Side chains at the interface of a Cas2 minibinder

Our target is the CRISPR-associated endoribonuclease Cas2. The site spans several of its strands and the loops beside them.

Target sequence: MKTRRRRYLVAYDIREPGRLRRICKLMEAHGERLQYSVFICDLNRSELIHLRAAGEKIMNLAVDSVVIVDLGEIGEDRFIFVGHHEDLPTRGPQIV

Starting minibinder, 84 residues: MSEEVRMQNVRLIFKAISNDQRVMLEGSPVAVVTINFRSVADQVGLETADEFAGYLRGVAREQGLAMRVSVTADGDIVRVRMVK

A model of the two together, with the target as the first chain:
């Protein structure tokens, strides 16, 4: 109960290739890529705090942007992905 | 927060939620994303969900998607409906 996960959509615009590589690796440790610079991360509170802190240490806050959109508790989100992202948790009866 | 930074972040949120790879509901060409505005309020420097909804509609217009994207706000909940 106290470790419930929420789904987050994380997107970023990183202006320098080295920082971009580091942000990408950070995101891969926490979630699954949907497309270039967009990830889905299923995180509890502690993991979200860690992701935010680690991201802020990498980015140049003057020119880079990272946004995190809270999509709600797992199972409340009406996102259903169909296609080439087989690792995503969209394998339900609602296949398009 | 400057208007330039705000727009950069709103556009990034819009990109994230309007991705063409979003899955369609069975029997419907519509994708719906529900956003708790309080989770993004500081990132966009806005006070109300209605303001944020207006910005999202503005970004949709910028990208020629005004006829495909509908944004509503009810309290702190913003719903973005996207049709193909």
């Amino acid at each position: 109960m106290k470790t419930r996960r929420r789904r987050y959509l994380v997107a970023y615009d990183i202006r320098e290739p080295g920082r971009l590589r580091r942000i990408c690796k950070l995101m891969e440790a926490h979630g699954e890529r949907l497309q270039y610079s967009v990830f889905i991360c299923d995180l509890n509170r502690s993991e979200l705090i860690h992701l935010r802190a680690a991201g802020e240490k990498i980015m140049n806050l003057a020119v880079d942007s990272v946004v995190i959109v809270d999509l709600g508790e797992i199972g409340e989100d009406r996102f259903i992905f169909v296609g080439h992202h087989e690792d995503l948790p969209t394998r339900g009866p609602q296949i398009v | 927060m400057s208007e330039e930074v705000r727009m950069q972040n709103v556009r990034l949120i819009f990109k994230a939620i309007s991705n063409d790879q979003r899955v369609m509901l069975e029997g419907s060409p519509v994708a719906v994303v529900t956003i708790n505005f309080r989770s993004v309020a500081d990132q966009v420097g806005l006070e109300t969900a209605d303001e944020f909804a207006g910005y999202l509609r503005g970004v949709a217009r910028e990208q020629g998607l005004a006829m495909r994207v509908s944004v509503t706000a009810d309290g702190d909940i913003v719903r973005v409906r996207m049709v193909k």

All structures and binding effects here are computed, not measured. In each round we edit the binder and rank the variant against the working design, the best one so far.

Round 1. Problem: Is the variant with isoleucine 17 to arginine and asparagine 19 to tyrosine predicted to be a stronger binder? Solution: No, a weaker one. In the binder's first helix, Ile17 grazes target Leu9, while Asn19 hydrogen-bonds to target Gln35. The variant cannot be placed reliably. A charge near leucine or a bulky ring near glutamine could be responsible.

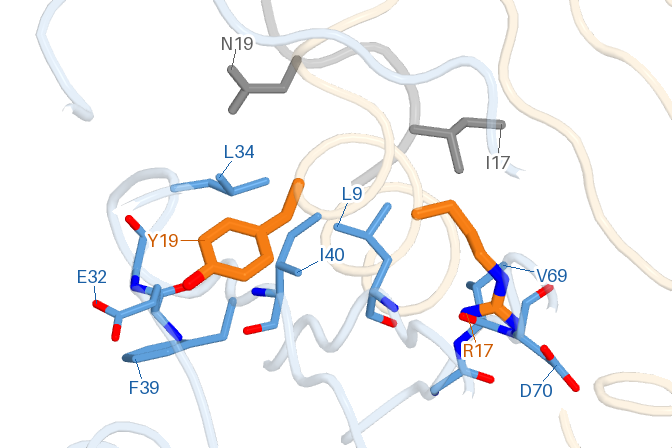
Isoleucine 17 to arginine and asparagine 19 to tyrosine, overlaid on the earlier pose near target Leu9 and Leu34, with old side chains gray, new ones orange and target residues blue. Dashes in these pictures mark polar contacts in a single prediction; only those that persist from model to model count as bonds in the text.

Round 2. Problem: Do asparagine 9 to tyrosine and serine 39 to lysine reduce predicted binding? Solution: Yes, they reduce it. Binder Asn9 hydrogen-bonds to target Ser65 and rests against Val67; binder Ser39, in the second helix, only brushes target Ile68 and Asp70. No dependable pose emerges. Tyrosine may be too long to replace asparagine's bond, though the lysine could also contribute.

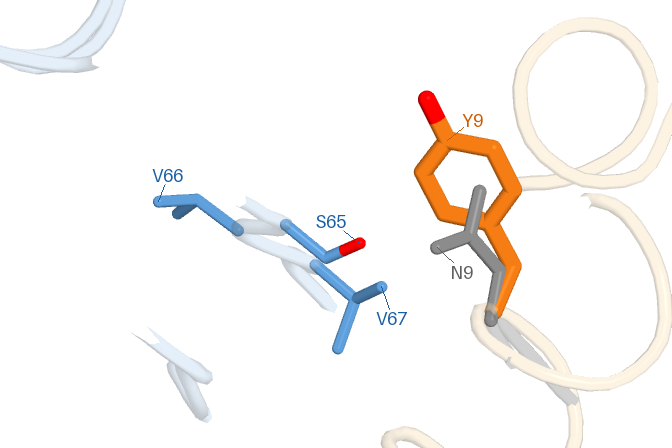
Asparagine 9 to tyrosine, overlaid on the earlier pose beside target Ser65, Val66 and Val67.

Round 3. Problem: What consequence does isoleucine 35 to phenylalanine have for binding? Solution: Predicted binding becomes much stronger, and the edit enters the working design. Both side chains reach from the binder's first strand to target Val69, but the broader ring may cover that nonpolar surface better. The binder also shifts: its Lys15 now hydrogen-bonds to the backbone of target Tyr36 and touches Val38, while its Ile17 settles against target Leu9.

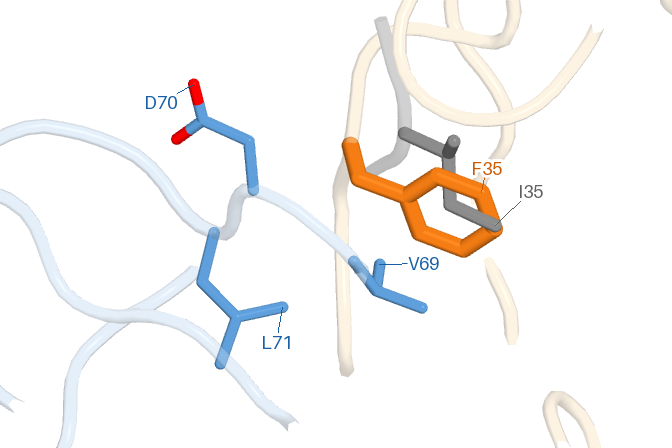
Isoleucine 35 to phenylalanine, with target Val69, Asp70 and Leu71.

Round 4. Problem: Is the variant with aspartate 20 to leucine and valine 40 to tyrosine a stronger binder? Solution: No, it is predicted to be far weaker. Binder Asp20, in the first helix, has no consistent partner at this stage, whereas Val40, in the second, meets target Val69. The variant's placement is uncertain, but tyrosine may crowd a junction between compact valines.

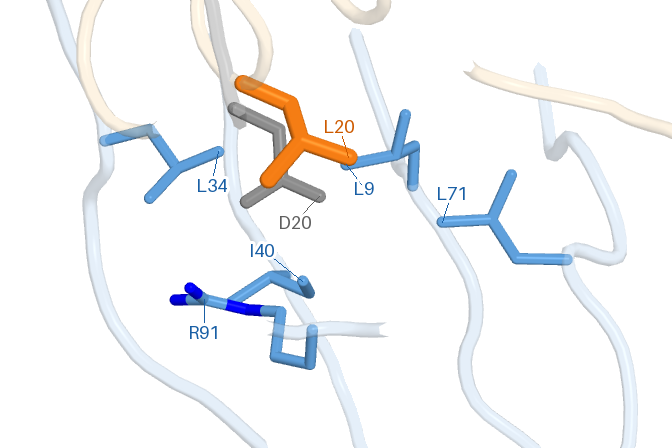
Aspartate 20 to leucine, overlaid on the earlier pose near target Leu9, Leu34 and Ile40.

Round 5. Problem: Does arginine 81 to tyrosine reduce binding to the target? Solution: Yes, computed binding falls sharply. At this position in the binder's third strand, neither residue keeps hold of the target. The pose moves, but the contacts do not explain the loss.

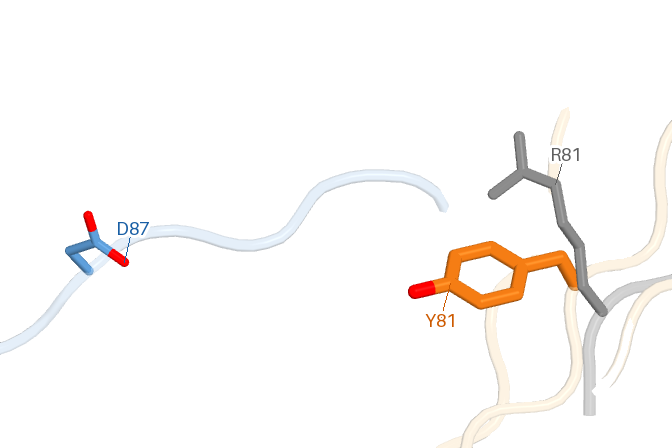
Arginine 81 to tyrosine, with target Asp87.

Round 6. Problem: What do valine 5 to arginine and valine 23 to arginine do to binding? Solution: It becomes much stronger in the prediction, and both edits are kept. Neither first-helix valine engages the target steadily. Arginine offers reach and hydrogen-bond donors: binder Arg5 bonds to target Ser65 and the loop backbone at Leu61 and Asp64, while binder Arg23 lies against target Leu34. The pose shifts, and binder Ile17 leaves target Leu9. The new contacts probably outweigh that loss, but we cannot divide the credit between the edits.

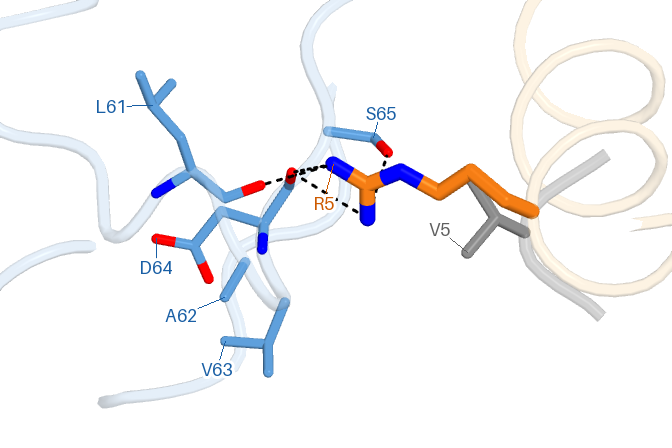
Valine 5 to arginine, with target Leu61 through Ser65.

Round 7. Problem: Do isoleucine 13 to tryptophan and asparagine 19 to serine make a stronger binder? Solution: No, the modelled binding is far weaker. Binder Ile13 sits against target Val67 and Val69, and binder Asn19 bonds to target Gln35. With no trustworthy pose, we can only suggest that tryptophan overfills the space above the valines; the serine's share is unknown.

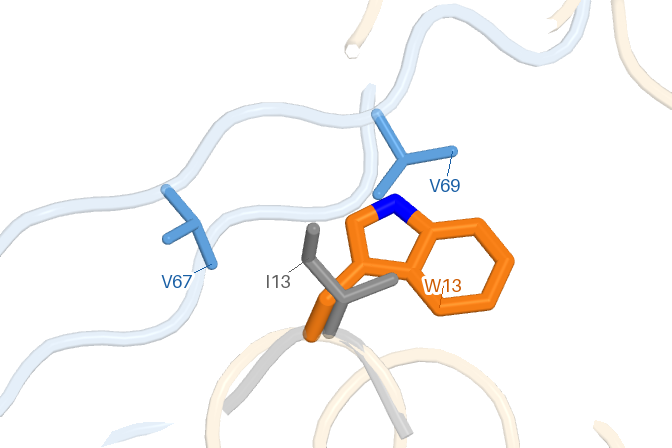
Isoleucine 13 to tryptophan, overlaid on the earlier pose beside target Val67 and Val69.

Round 8. Problem: Does leucine 12 to isoleucine reduce predicted binding? Solution: Yes, greatly. From the first helix, binder Leu12 nestles among target Ala11, Tyr12, Asp13, Ser65 and Val67. The variant finds no convincing position. Isoleucine is the same size and also nonpolar, but branches closer to the backbone, which suggests that exact shape matters here.

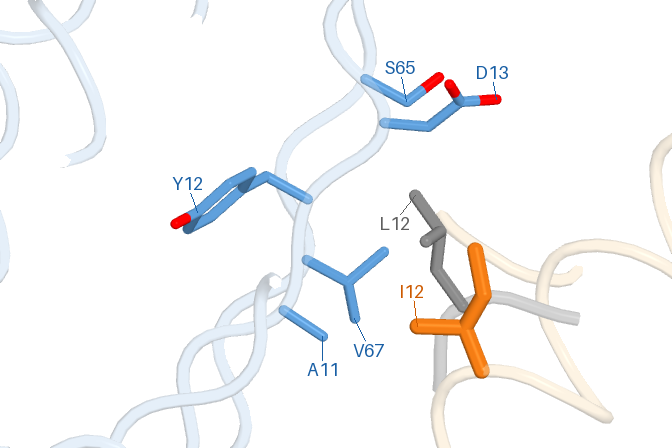
Leucine 12 to isoleucine, with target Ala11, Tyr12, Asp13, Ser65 and Val67.

Round 9. Problem: What consequence does glutamine 43 to leucine have for binding? Solution: Binding is expected to become far weaker. Gln43, in the binder's second helix, leans on target Val67 and hydrogen-bonds to the backbone of Ile68. Leucine's side chain cannot make that bond, a plausible reason for the loss, although the variant's own contacts are unresolved.

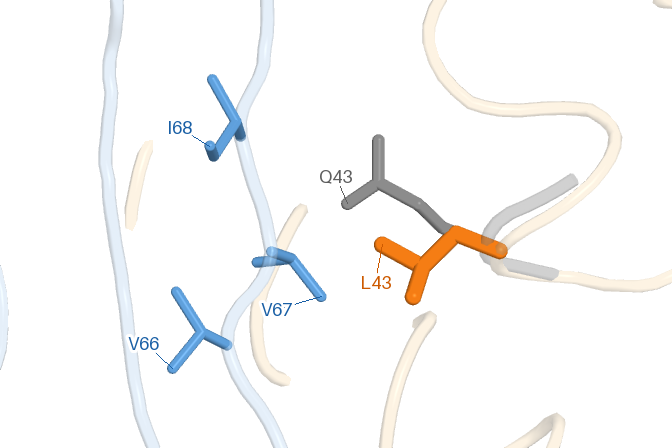
Glutamine 43 to leucine, overlaid on the earlier pose beside target Val67 and Ile68.

Round 10. Problem: Is the variant with glutamine 8 to phenylalanine and glutamine 43 to phenylalanine a stronger binder? Solution: No, it is computed to be much weaker. Binder Gln8 hydrogen-bonds to target Asp13 and Ser65, and binder Gln43 to the backbone of target Ile68. The variant has no reliable pose. Both edits trade a bonding amide for a bulky nonpolar ring, so either could be costly.

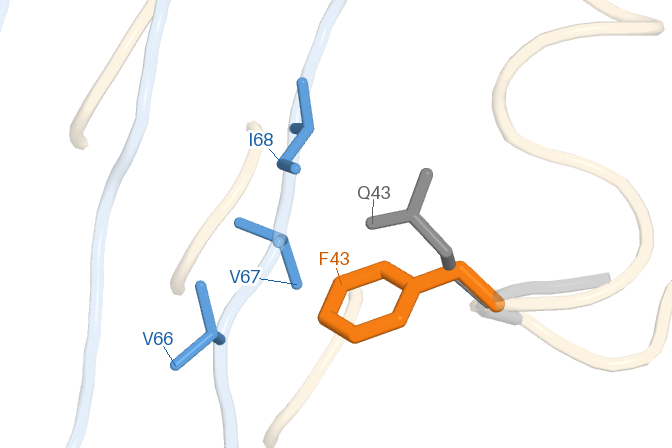
Glutamine 43 to phenylalanine, overlaid on the earlier pose beside target Val67 and Ile68.

Round 11. Problem: Does leucine 12 to phenylalanine reduce binding? Solution: Yes, predicted binding drops steeply. Binder Leu12 fits between the target strands carrying Ala11 and Val67, whereas the ring leaves the binder without a credible placement. Recall isoleucine at this position: both rebranching and enlarging the side chain fare badly, so nonpolar character alone seems insufficient.

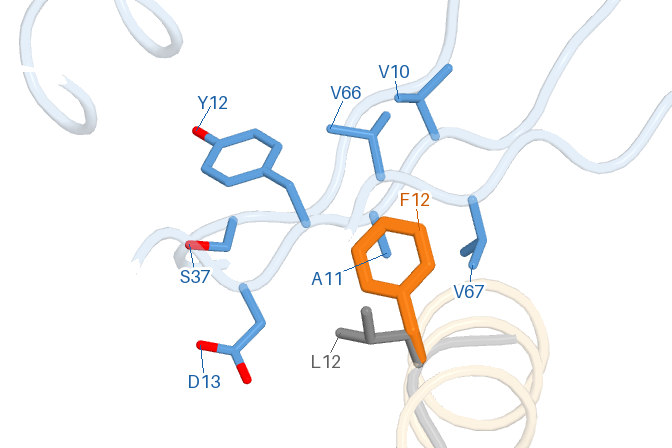
Leucine 12 to phenylalanine, overlaid on the earlier pose near target Ala11, Tyr12, Asp13 and Val67.

Round 12. Problem: How do asparagine 9 to alanine and phenylalanine 35 to leucine affect binding? Solution: Modelled binding becomes far weaker. Binder Ala9 gives up asparagine's bond to target Ser65 and scarcely reaches Val67, and binder Arg5 loses its own bond to that serine. Binder Leu35 still meets target Val69. A thinner polar network, the missing ring, or both may account for the result.

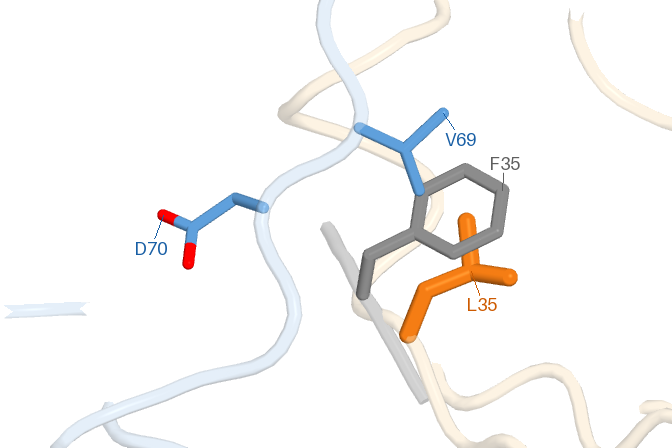
Phenylalanine 35 to leucine, with target Val69 and Asp70.

Round 13. Problem: Is the variant with asparagine 19 to alanine and valine 30 to aspartate predicted to be a stronger binder? Solution: Yes, stronger, and it becomes the working design. Binder Ala19 surrenders asparagine's hydrogen bond to target Gln35 but tucks against Leu34, Gln35 and Val38, and binder Arg22 now bonds to that glutamine. In the binder's first strand, Val30 skims target Phe81, while Asp30 has no lasting contact. The small alanine may allow a closer fit, though neither edit is tested alone.

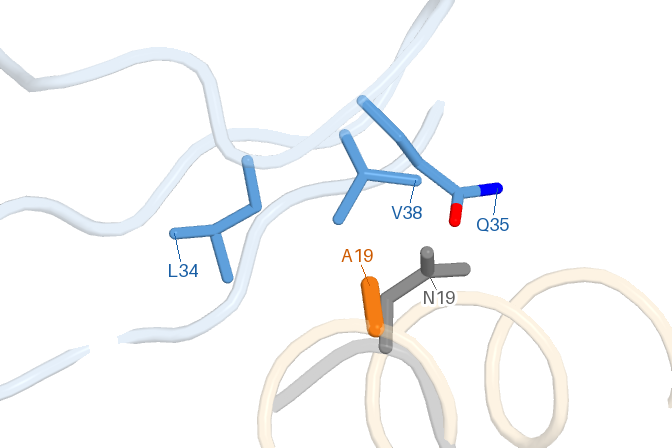
Asparagine 19 to alanine, with target Leu34, Gln35 and Val38.

Round 14. Problem: Do arginine 23 to isoleucine and phenylalanine 35 to methionine reduce computed binding? Solution: Yes, they reduce it. Binder Arg23 by now forms a salt bridge with target Glu32 and touches Leu34, despite the like charge of target Arg7 nearby. Isoleucine keeps none of this, and binder Arg5 loses a bond to the backbone of target Ala62. Binder Met35 still contacts target Val69. The lost charge pairing may matter, as may replacing a rigid ring with a flexible chain.

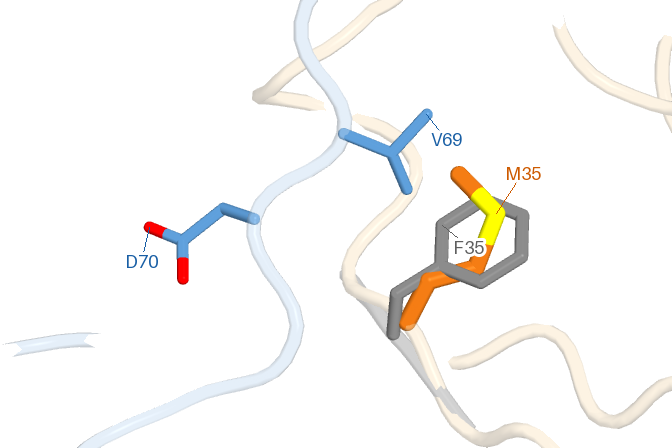
Phenylalanine 35 to methionine near target Val69 and Asp70, with the old binder overlaid on the new pose.

Round 15. Problem: What consequence do aspartate 20 to valine and valine 40 to tryptophan have for binding? Solution: Predicted binding becomes much weaker. Binder Asp20 now rests on target Leu9, and valine adds target Leu34 and Phe79. Binder Trp40 retains the contact with target Val69, the pose shifts, and binder Met24 reaches target Phe81. These added contacts do not explain the loss; perhaps tryptophan's bulk forces a poorer overall fit.

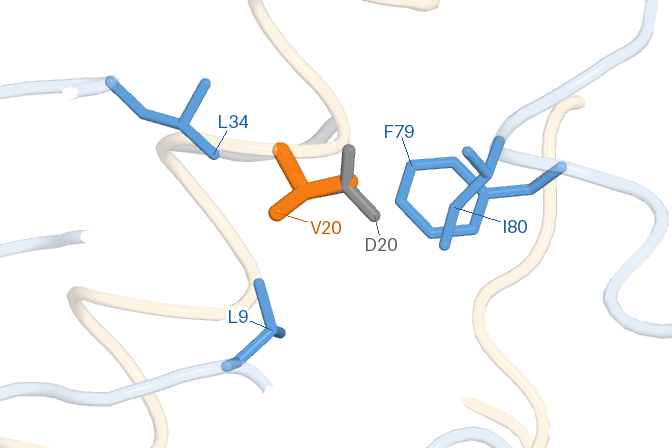
Aspartate 20 to valine near target Leu9, Leu34 and Phe79, with the old binder overlaid on the new pose.

Round 16. Problem: Do alanine 16 to phenylalanine and glutamine 43 to valine make a stronger binder? Solution: No, a far weaker one is predicted. Binder Ala16 lies against target Leu9, where a ring may not fit, and valine cannot reproduce the bond from binder Gln43 to the backbone of target Ile68. The variant's pose is uncertain, so both explanations remain open.

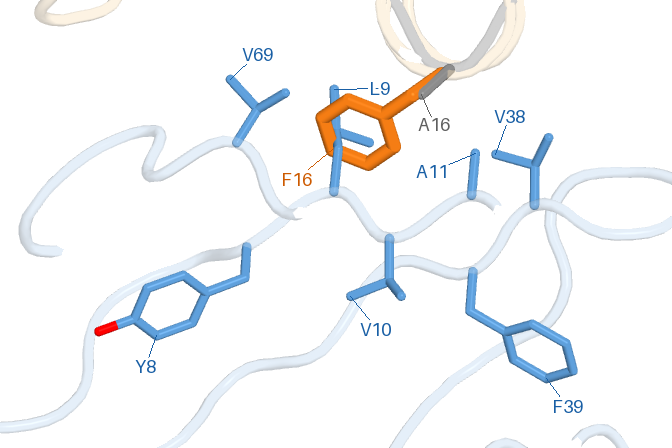
Alanine 16 to phenylalanine, overlaid on the earlier pose near target Leu9, Ala11 and Val38.

The best design of the series is that of round 13, with Arg5, Ala19, Arg23, Asp30 and Phe35 replacing the starting residues. Its interface is confidently modelled, and its predicted binding is far stronger than the starting design's.

Final sequence: MSEERRMQNVRLIFKAISADQRRMLEGSPDAVVTFNFRSVADQVGLETADEFAGYLRGVAREQGLAMRVSVTADGDIVRVRMVK

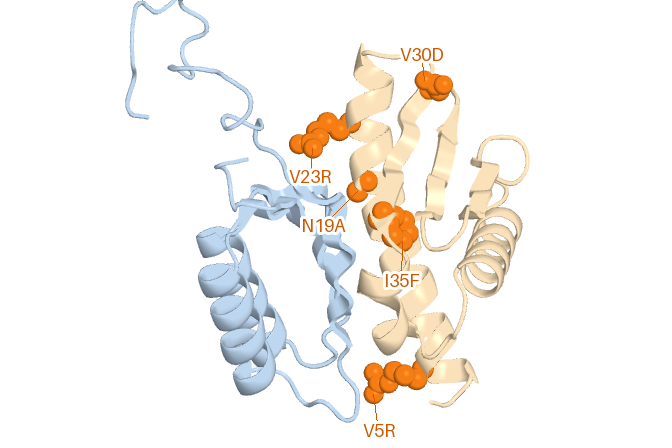
The whole final complex, with the target pale blue, the binder pale orange and side chains that differ from the start as orange spheres.

So what does Cas2 want from a binder? The predictions favor a closely fitted nonpolar centre. The binder's first helix sets Leu12 between target Ala11 and Val67, Ile13 over target Val67 and Val69, and small alanines at 16 and 19 against target Leu9 and the Leu34 region. Binder Phe35 and a compact Val40 complete the cover of target Val69.

Around that centre, they favor polar side chains with specific partners. Binder Arg5, Gln8 and Asn9 bond to target Ser65 and its surroundings, and binder Lys15, Ser39 and Gln43 to the target backbone at Tyr36, Asp70 and Ile68, respectively. Binder Arg22 pairs with target Gln35, and binder Arg23 with target Glu32.

The clearest edits to avoid, by these predictions, are reshaping binder Leu12, making position 43 nonpolar and, for unexplained reasons, putting tyrosine at 81. Paired edits also caution against large rings at 8, 13, 16, 19 and 40, and against giving up binder Asn9, Arg23 or Phe35. Shape and well-placed hydrogen bonds appear to count for more than added nonpolar surface.